# Fitting a minibinder to a BsuPI domain

A phenylalanine on a surface loop was the landmark of this site, with a glycine-rich stretch just beyond it and a strand nearby. The target was an intracellular proteinase inhibitor BsuPI domain-containing protein, and the binder had 71 residues.

Target sequence: MLCTPSTLQLTVTSRSATYPTGAQPVLGLSVTNSGSQACTQDVSGSKQVFSVYSASGARAWSTADCFPGTGTEVRTLQPAETVQYNIRWAGTTSRPGCAGERTTVPAGVYQVRAVLGSLSATPVRITFG

Starting binder: MNYSSLAVKDKNGKIIGTAKVKELYDKGAALVDVETFDGEKFSYRAPIKEETEETLILVAENDSKIFFKKN

Predicted structure:
Amino acid sequence: MLCTPSTLQLTVTSRSATYPTGAQPVLGLSVTNSGSQACTQDVSGSKQVFSVYSASGARAWSTADCFPGTGTEVRTLQPAETVQYNIRWAGTTSRPGCAGERTTVPAGVYQVRAVLGSLSATPVRITFG
Amino acid sequence: MNYSSLAVKDKNGKIIGTAKVKELYDKGAALVDVETFDGEKFSYRAPIKEETEETLILVAENDSKIFFKKN
Repeated sequence: MLCTPSTLQLTVTSRSATYPTGAQPVLGLSVTNSGSQACTQDVSGSKQVFSVYSASGARAWSTADCFPGTGTEVRTLQPAETVQYNIRWAGTTSRPGCAGERTTVPAGVYQVRAVLGSLSATPVRITFG
Repeated sequence: MNYSSLAVKDKNGKIIGTAKVKELYDKGAALVDVETFDGEKFSYRAPIKEETEETLILVAENDSKIFFKKN
């Protein structure tokens, strides 16, 4: 039985709500089976995409830009089971295809988003500076 | 293939912890799980910089280097 949006709770986490400029945040994806039955979900890096958006709505960085994951890892999640995936972001910009210069993101408010395949996680706000 | 962690070094060459290869990606990159000596846990998605018969070296975007022995 595949996990569904109605039973799988996804939340973006961040090690801190605020960071000095130049910091390298640890961002996370928390995946919980809130249903009453075990379900399966591909939790591989190919399904996990983290993105950071500026207050203007422009995408500052994404794991899809430089090193998109490949492969599969199907996991059975028991009822109430939570798994946590953490990734360190260098705090720098990216563009699709890993094109262009990477620069430290300026001070400001950012929204961290993540997906697991077609399922979107509840985002979190972080602040630099 | 099985990998033993040799070192995780920060950009200044300081050994900060150990790692595991979690997943190899098709385009010469990998997902590696890191645990620092002070207990911090996180992953990098990092390109493979060097691979020989005996060793695997990745360089993360923050210039940390991750060294493995191939078994």

All structures were modelled, and every effect came from comparing predicted interfaces rather than from measurement. Each mutant was built on the best design so far, the working design, and compared with it. Residues belong to the binder unless labelled as the target's.

## 1. Lys41→Glu/Arg45→Val

With Lys41→Glu/Arg45→Val engineered in, the binder was predicted to be a much looser partner. No reliable complex emerged. Arg45, on the fourth strand, had hydrogen-bonded to the backbone of target Gly45, Gln48 and Phe67, which valine's side chain cannot do. The charge reversal at 41 may also have mattered.

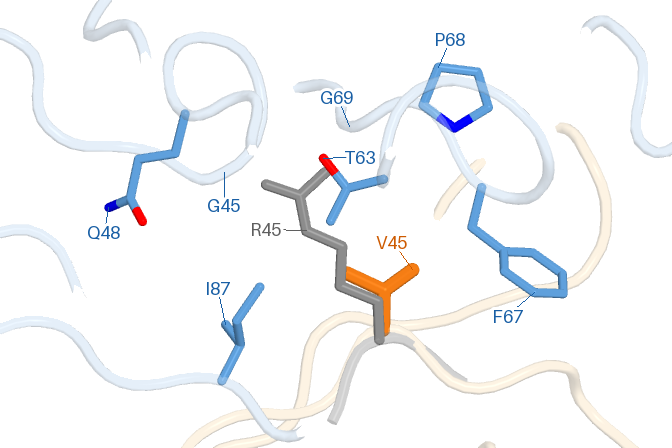
Arg45→Val near target Gln48, Thr63 and Phe67, with the old side chain gray, the new one orange and target residues blue. Throughout, dashed lines are the polar contacts of just the one model drawn; the text follows the consensus of the predictions, so the two can differ.

## 2. Tyr25→Trp

Computed against the working design, Tyr25→Trp was strongly positive for binding. On the second strand, tyrosine had rested against target Pro68 and Gly69. Tryptophan covered target Gly45, Phe67, Gly69 and Thr70 and hydrogen-bonded to that threonine's backbone. Glycines leave backbone exposed, which probably suited the broader ring. The mutation was kept.

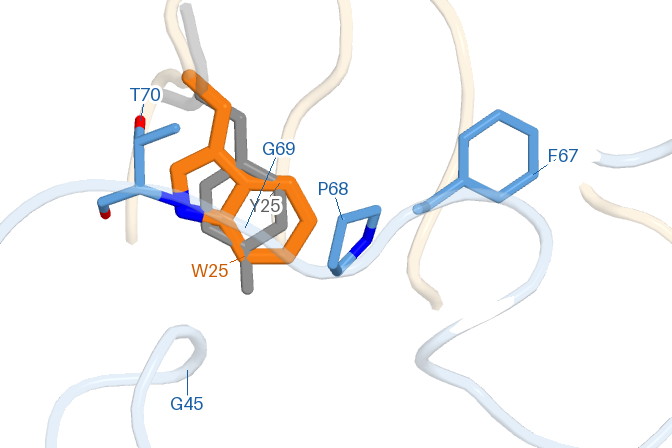
Tyr25→Trp beside target Gly45 and the Phe67–Thr70 loop.

## 3. Glu23→Gln/Ser43→Arg

Glu23→Gln/Ser43→Arg was expected to lower affinity sharply. Arg43 gained a salt bridge to target Glu73, but Lys22 lost its own, and position 43 no longer paired backbones with target Arg88. Gln23 bonded to the backbone of target Thr72 instead of Gly45. The new charge pair apparently could not offset these disruptions.

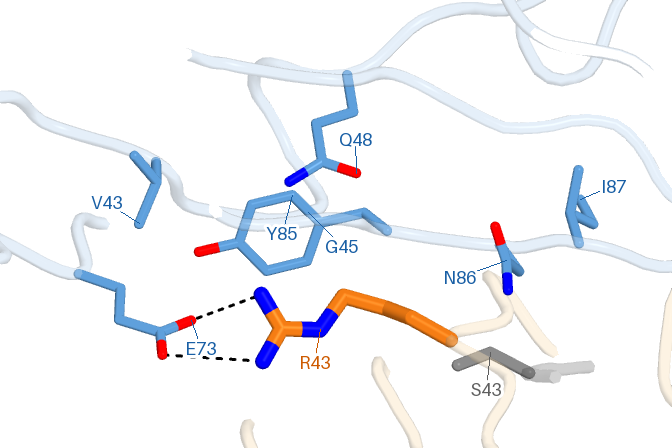
Ser43→Arg near target Glu73, Tyr85 and Asn86.

## 4. Trp25→Tyr/Ser43→Asn/Tyr44→Val/Arg45→Phe

This mutant, Trp25→Tyr/Ser43→Asn/Tyr44→Val/Arg45→Phe, greatly weakened predicted binding. The model could not place it with confidence. It gave up the tryptophan, Tyr44's ring against target Arg88 and Arg45's hydrogen bonds together, so no single cause could be assigned.

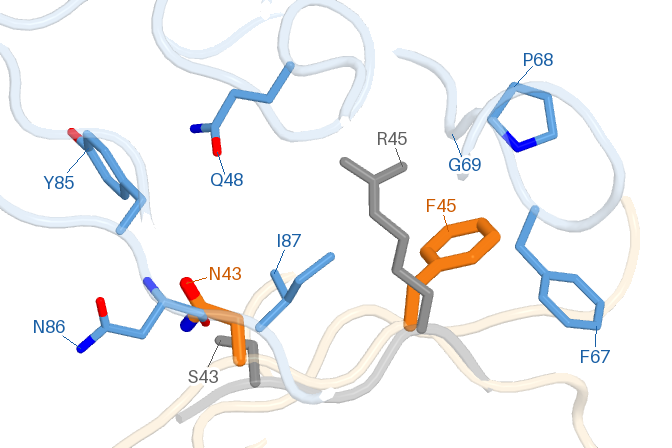
Arg45→Phe and Ser43→Asn, laid onto the earlier pose, near target Phe67, Asn86 and Ile87.

## 5. Lys22→His/Arg45→His

Given Lys22→His/Arg45→His, the binder became a much tighter partner in the prediction. His22 replaced a salt bridge to target Glu73 with a hydrogen bond. His45 stayed against target Thr63 and Phe67 without arginine's backbone bonds, which were evidently dispensable. Nearby, Asp26 paired backbones with target Thr70, while Trp25 lost its bond there. Compact histidines may have let the binder settle better, though neither was tested alone. Both were carried forward.

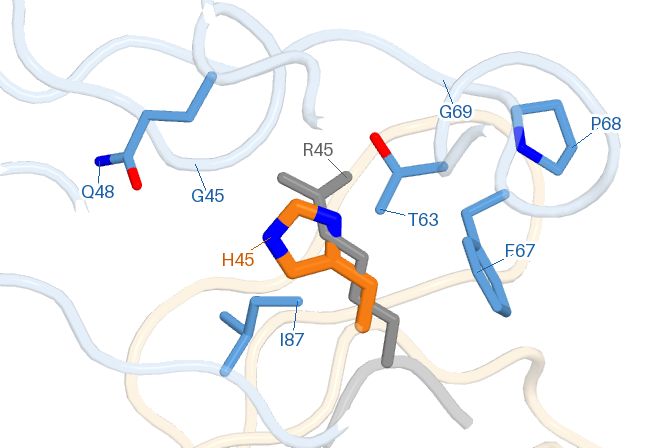
Arg45→His beside target Thr63 and Phe67.

## 6. His45→Pro

The computed outcome of His45→Pro was strongly negative for binding. No trustworthy arrangement was found. Proline removed the ring lying against target Thr63 and Phe67 and, lacking a backbone NH, probably disturbed the strand too.

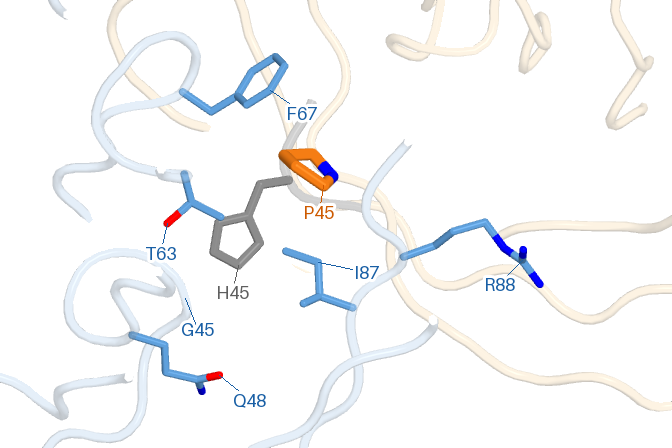
His45→Pro near target Thr63, Phe67 and Ile87.

## 7. Lys27→Ser/His45→Trp

Lys27→Ser/His45→Trp was expected to reduce affinity greatly. Its placement was uncertain. Serine may have been too short to replace loop residue Lys27 against target Pro68 and Gly69, or tryptophan too wide for histidine's space.

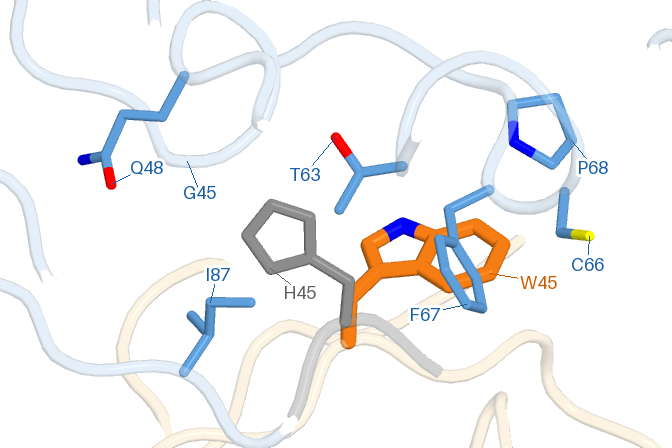
His45→Trp, laid onto the earlier pose, near target Thr63 and Phe67.

## 8. Trp25→Tyr/Ser43→Asn

The pair Trp25→Tyr/Ser43→Asn weakened modelled binding. Tyrosine touched the same target residues as tryptophan and bonded to the backbone of target Ser46, while Asn43 kept the strand pairing and added contacts. These contacts did not explain the decline, although it agreed with mutant 2's preference for tryptophan.

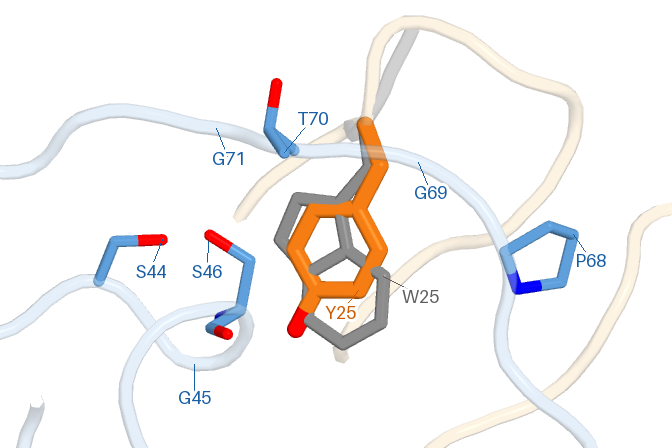
Trp25→Tyr beside target Gly45, Ser46, Gly69 and Thr70.

## 9. Glu61→Asn

With Glu61→Asn, the target was predicted to hold the binder far more loosely. No dependable complex formed. From its loop, Glu61 had hydrogen-bonded to target Trp61, touched target Phe67 and formed a salt bridge with target Arg102. Shorter, neutral asparagine probably lacked both the reach and the charge required.

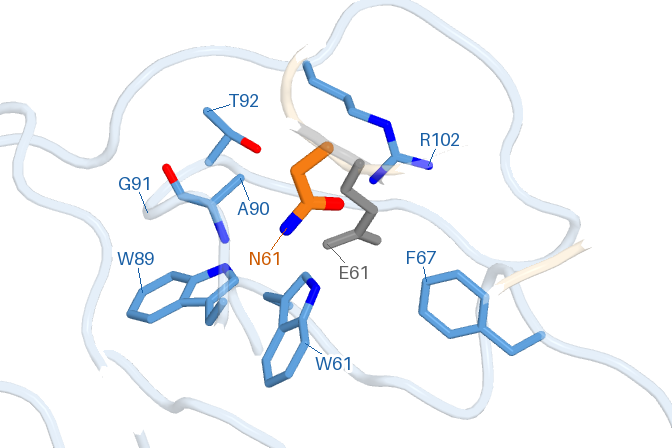
Glu61→Asn, laid onto the earlier pose, near target Trp61, Phe67 and Arg102.

## 10. Glu23→Tyr/Lys41→Glu/Phe42→Gln/Glu61→Ser

Set against the working design, Glu23→Tyr/Lys41→Glu/Phe42→Gln/Glu61→Ser computed as very unfavorable for binding. The binder sat differently. Tyr23 made no lasting contact, Gln42 left phenylalanine's place against target Val26 and Arg88, and Ser61 moved to target Pro68. Glu41's new salt bridge to target Arg88 apparently did not compensate.

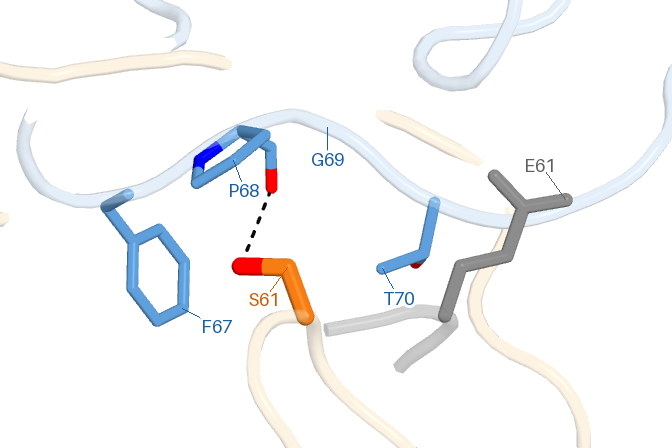
Glu61→Ser near target Phe67 and Pro68, with the old binder laid onto the new pose.

## 11. Glu23→Tyr/Ala29→Phe/Glu40→Gln/Pro47→Asp

Glu23→Tyr/Ala29→Phe/Glu40→Gln/Pro47→Asp was expected to cut affinity severely. The binder again shifted, taking Tyr23 to target Trp61, Thr63 and Ile87, and Phe29 to target Gly69. Positions 29 and 47 left target Phe67, and Gln40 lost the salt bridges to target Arg15 and Arg88. Any of these changes could have contributed.

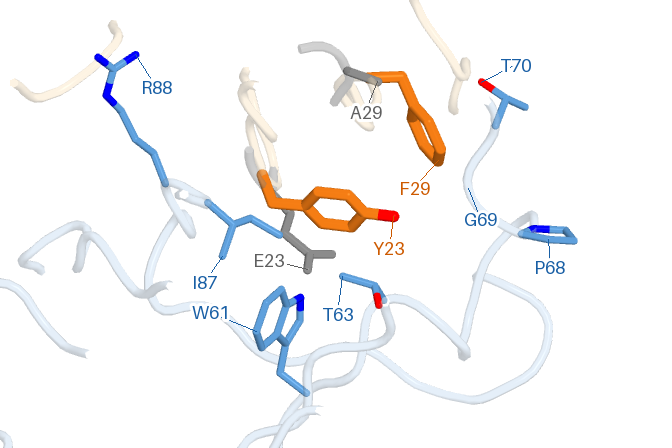
Glu23→Tyr and Ala29→Phe near target Trp61, Thr63 and Gly69, with the old binder laid onto the new pose.

## 12. Ile15→Val/Pro47→Ala/Ile48→Val/Ile66→Met

This combination, Ile15→Val/Pro47→Ala/Ile48→Val/Ile66→Met, strengthened predicted binding. Pro47 had leaned on target Phe67, whereas alanine only grazed it, and the other positions had no persistent target contact before or after. The contacts offered no explanation, though a more relaxed fourth strand or better internal packing was possible. All four mutations joined the working design.

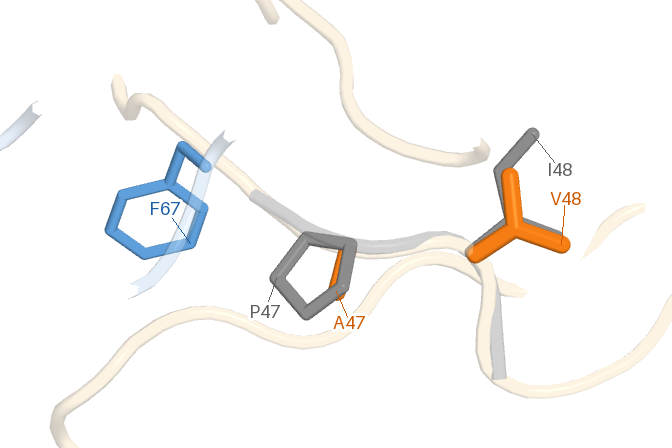
Pro47→Ala and Ile48→Val, shown with target Phe67.

## 13. Glu23→Gln/Lys27→Leu/Ala29→Ile/Tyr44→Gln

Carrying Glu23→Gln/Lys27→Leu/Ala29→Ile/Tyr44→Gln, the binder was modelled as a much weaker partner. Leu27 and Ile29 both lost target Pro68, Gln23 lost the bond to target Thr72, and Gln44 only brushed target Arg88. Asp26's hydrogen bonds to target Thr70 also disappeared, suggesting a looser grip along that loop.

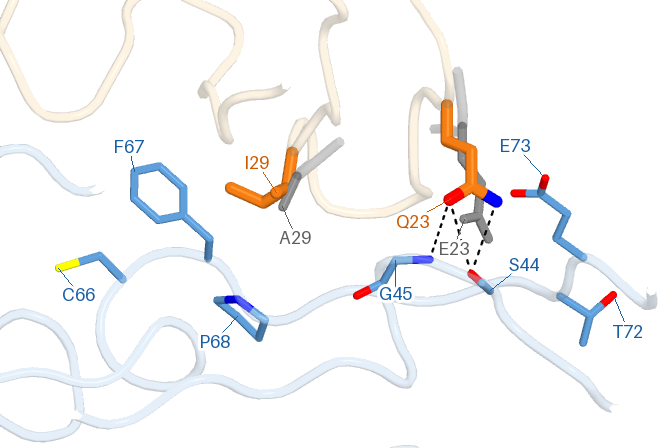
Glu23→Gln and Ala29→Ile near target Ser44, Gly45, Phe67 and Pro68.

## 14. Glu40→Gln/Ala46→Ile/Ala47→Tyr/Asn62→Phe

For Glu40→Gln/Ala46→Ile/Ala47→Tyr/Asn62→Phe, the computed effect on binding was heavily negative. The model settled on no convincing complex. The mutant removed Glu40's charge and the Asn62 amide that had hydrogen-bonded to target Gln24, and its bulkier residues at 46 and 47 may have crowded target Phe67.

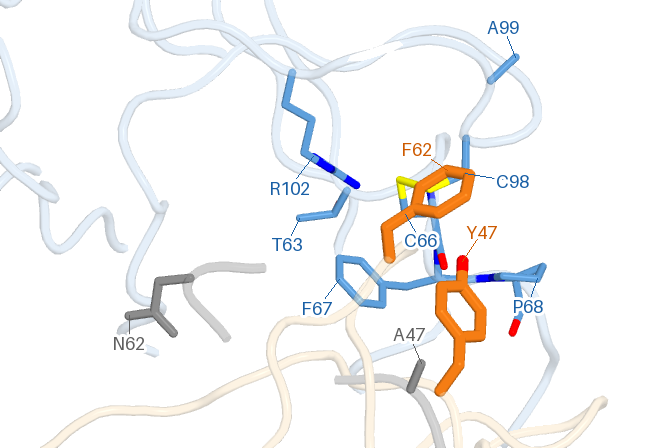
Asn62→Phe and Ala47→Tyr, laid onto the earlier pose, with target Thr63, Phe67 and Arg102.

## 15. Asp26→Lys/Ser43→Asn

Asp26→Lys/Ser43→Asn was expected to lower affinity substantially. Lys26 kept the backbone pairing with target Thr70 but lost aspartate's other contacts there. Asn43 lost the pairing with target Arg88, which it had retained in mutant 8, so asparagine alone did not necessarily break it.

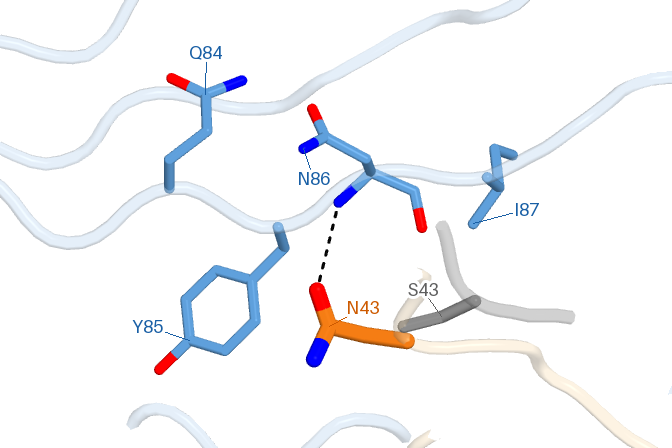
Ser43→Asn beside target Tyr85, Asn86 and Ile87.

## 16. Glu23→Gly/Asn62→Gln

The pair Glu23→Gly/Asn62→Gln markedly weakened computed binding. No credible placement remained. Glycine removed the side chain that had reached target Ser44, Gly45 and Thr72 and may have loosened the strand. The longer Gln62 may also have fitted target Gln24 poorly.

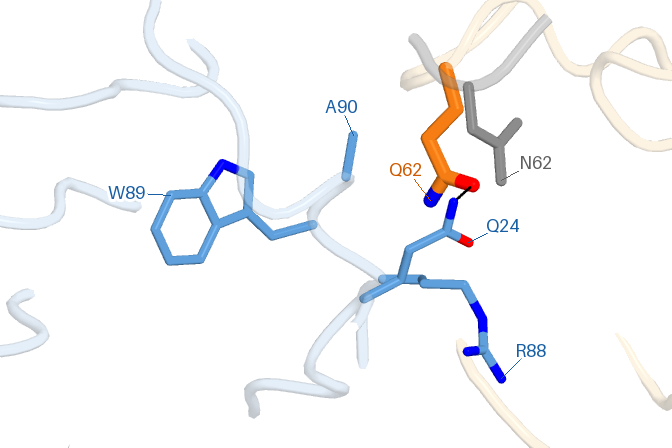
Asn62→Gln near target Gln24 and Arg88.

## 17. Ala29→Ile/Lys41→Arg/Phe42→Met/His45→Leu

With Ala29→Ile/Lys41→Arg/Phe42→Met/His45→Leu introduced, the predicted partnership was far looser. The complex could not be modelled reliably. Rings were removed from beside target Val26 and Thr63, and bulk was added near target Phe67, but their effects could not be separated.

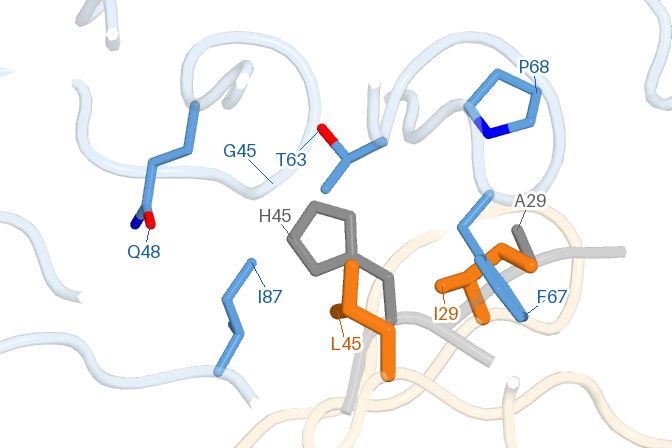
His45→Leu and Ala29→Ile near target Thr63, Phe67 and Pro68.

## 18. Glu23→Trp

Compared with the working design, Glu23→Trp was strongly negative for computed binding. Tryptophan lay against target Glu73 but abandoned the hydrogen bonds to target Ser44, Gly45 and Thr72, and Asp26 lost its backbone pairing. Glutamate's bonds seemed worth more than relief from the like charge of target Glu73.

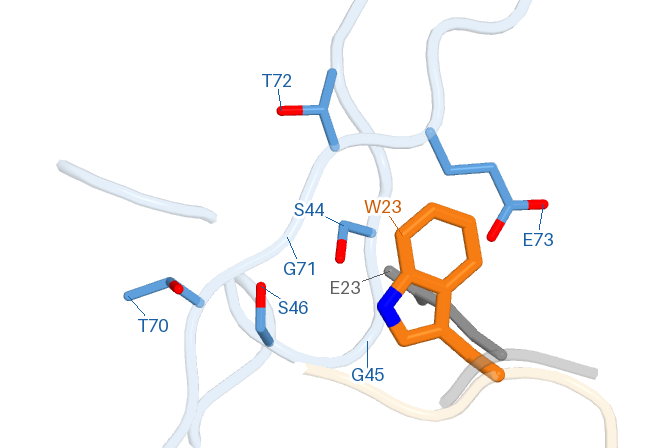
Glu23→Trp near target Ser44, Gly45, Thr72 and Glu73.

## 19. Glu40→Phe

Glu40→Phe was expected to lower affinity. On the fourth strand, phenylalanine touched target Arg15 and Val26 but gave up the salt bridges to target Arg15 and Arg88, and Lys41's backbone bond to that Arg15 also vanished. Nonpolar contact seemed an incomplete substitute for an acid between arginines.

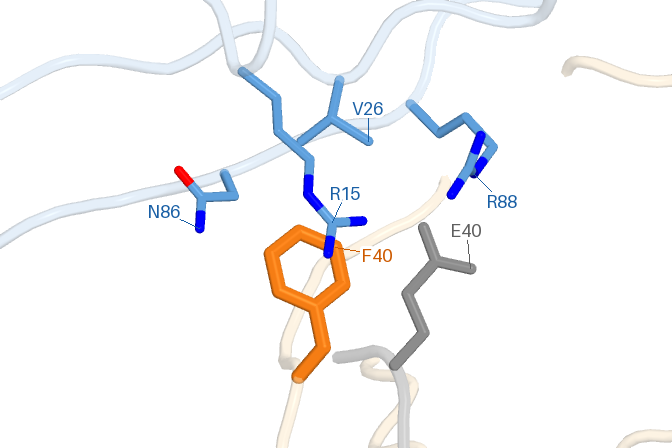
Glu40→Phe near target Arg15, Val26 and Arg88.

## What the target wanted

The best design was mutant 12, with a confidently modelled interface and far better predicted binding than the start. It carried Ile15→Val/Lys22→His/Tyr25→Trp/Arg45→His/Pro47→Ala/Ile48→Val/Ile66→Met.

Final binder: MNYSSLAVKDKNGKVIGTAKVHELWDKGAALVDVETFDGEKFSYHAAVKEETEETLILVAENDSKMFFKKN

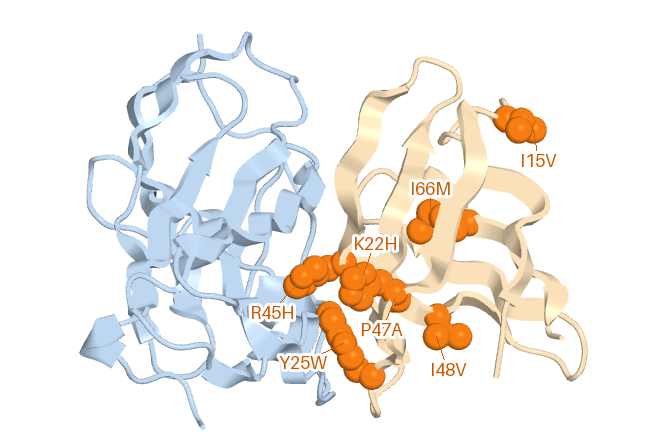
The final complex, with the target pale blue, the binder pale orange and side chains that differ from the start as orange spheres.

The predictions favored a broad tryptophan at 25 over the target's glycines and three well-placed glutamates: Glu23 for hydrogen bonds around target Ser44, Glu40 for target Arg15 and Arg88, and Glu61 for target Arg102. Each had support from a single mutation.

Less directly, they favored histidines at 22 and 45, small residues at 29, 46 and 47 beside target Phe67, and Ser43 pairing backbones with target Asn86 and Arg88, flanked by aromatic Phe42 and Tyr44. Asp26 and Lys27 held the target's Pro68–Thr70 loop, and Asn62 met target Gln24.

They disfavored replacing those glutamates and putting proline at 45. Other hydrophobic residues at 45, larger residues at 43 and extra bulk near target Phe67 also fared poorly, though only in combination with other mutations.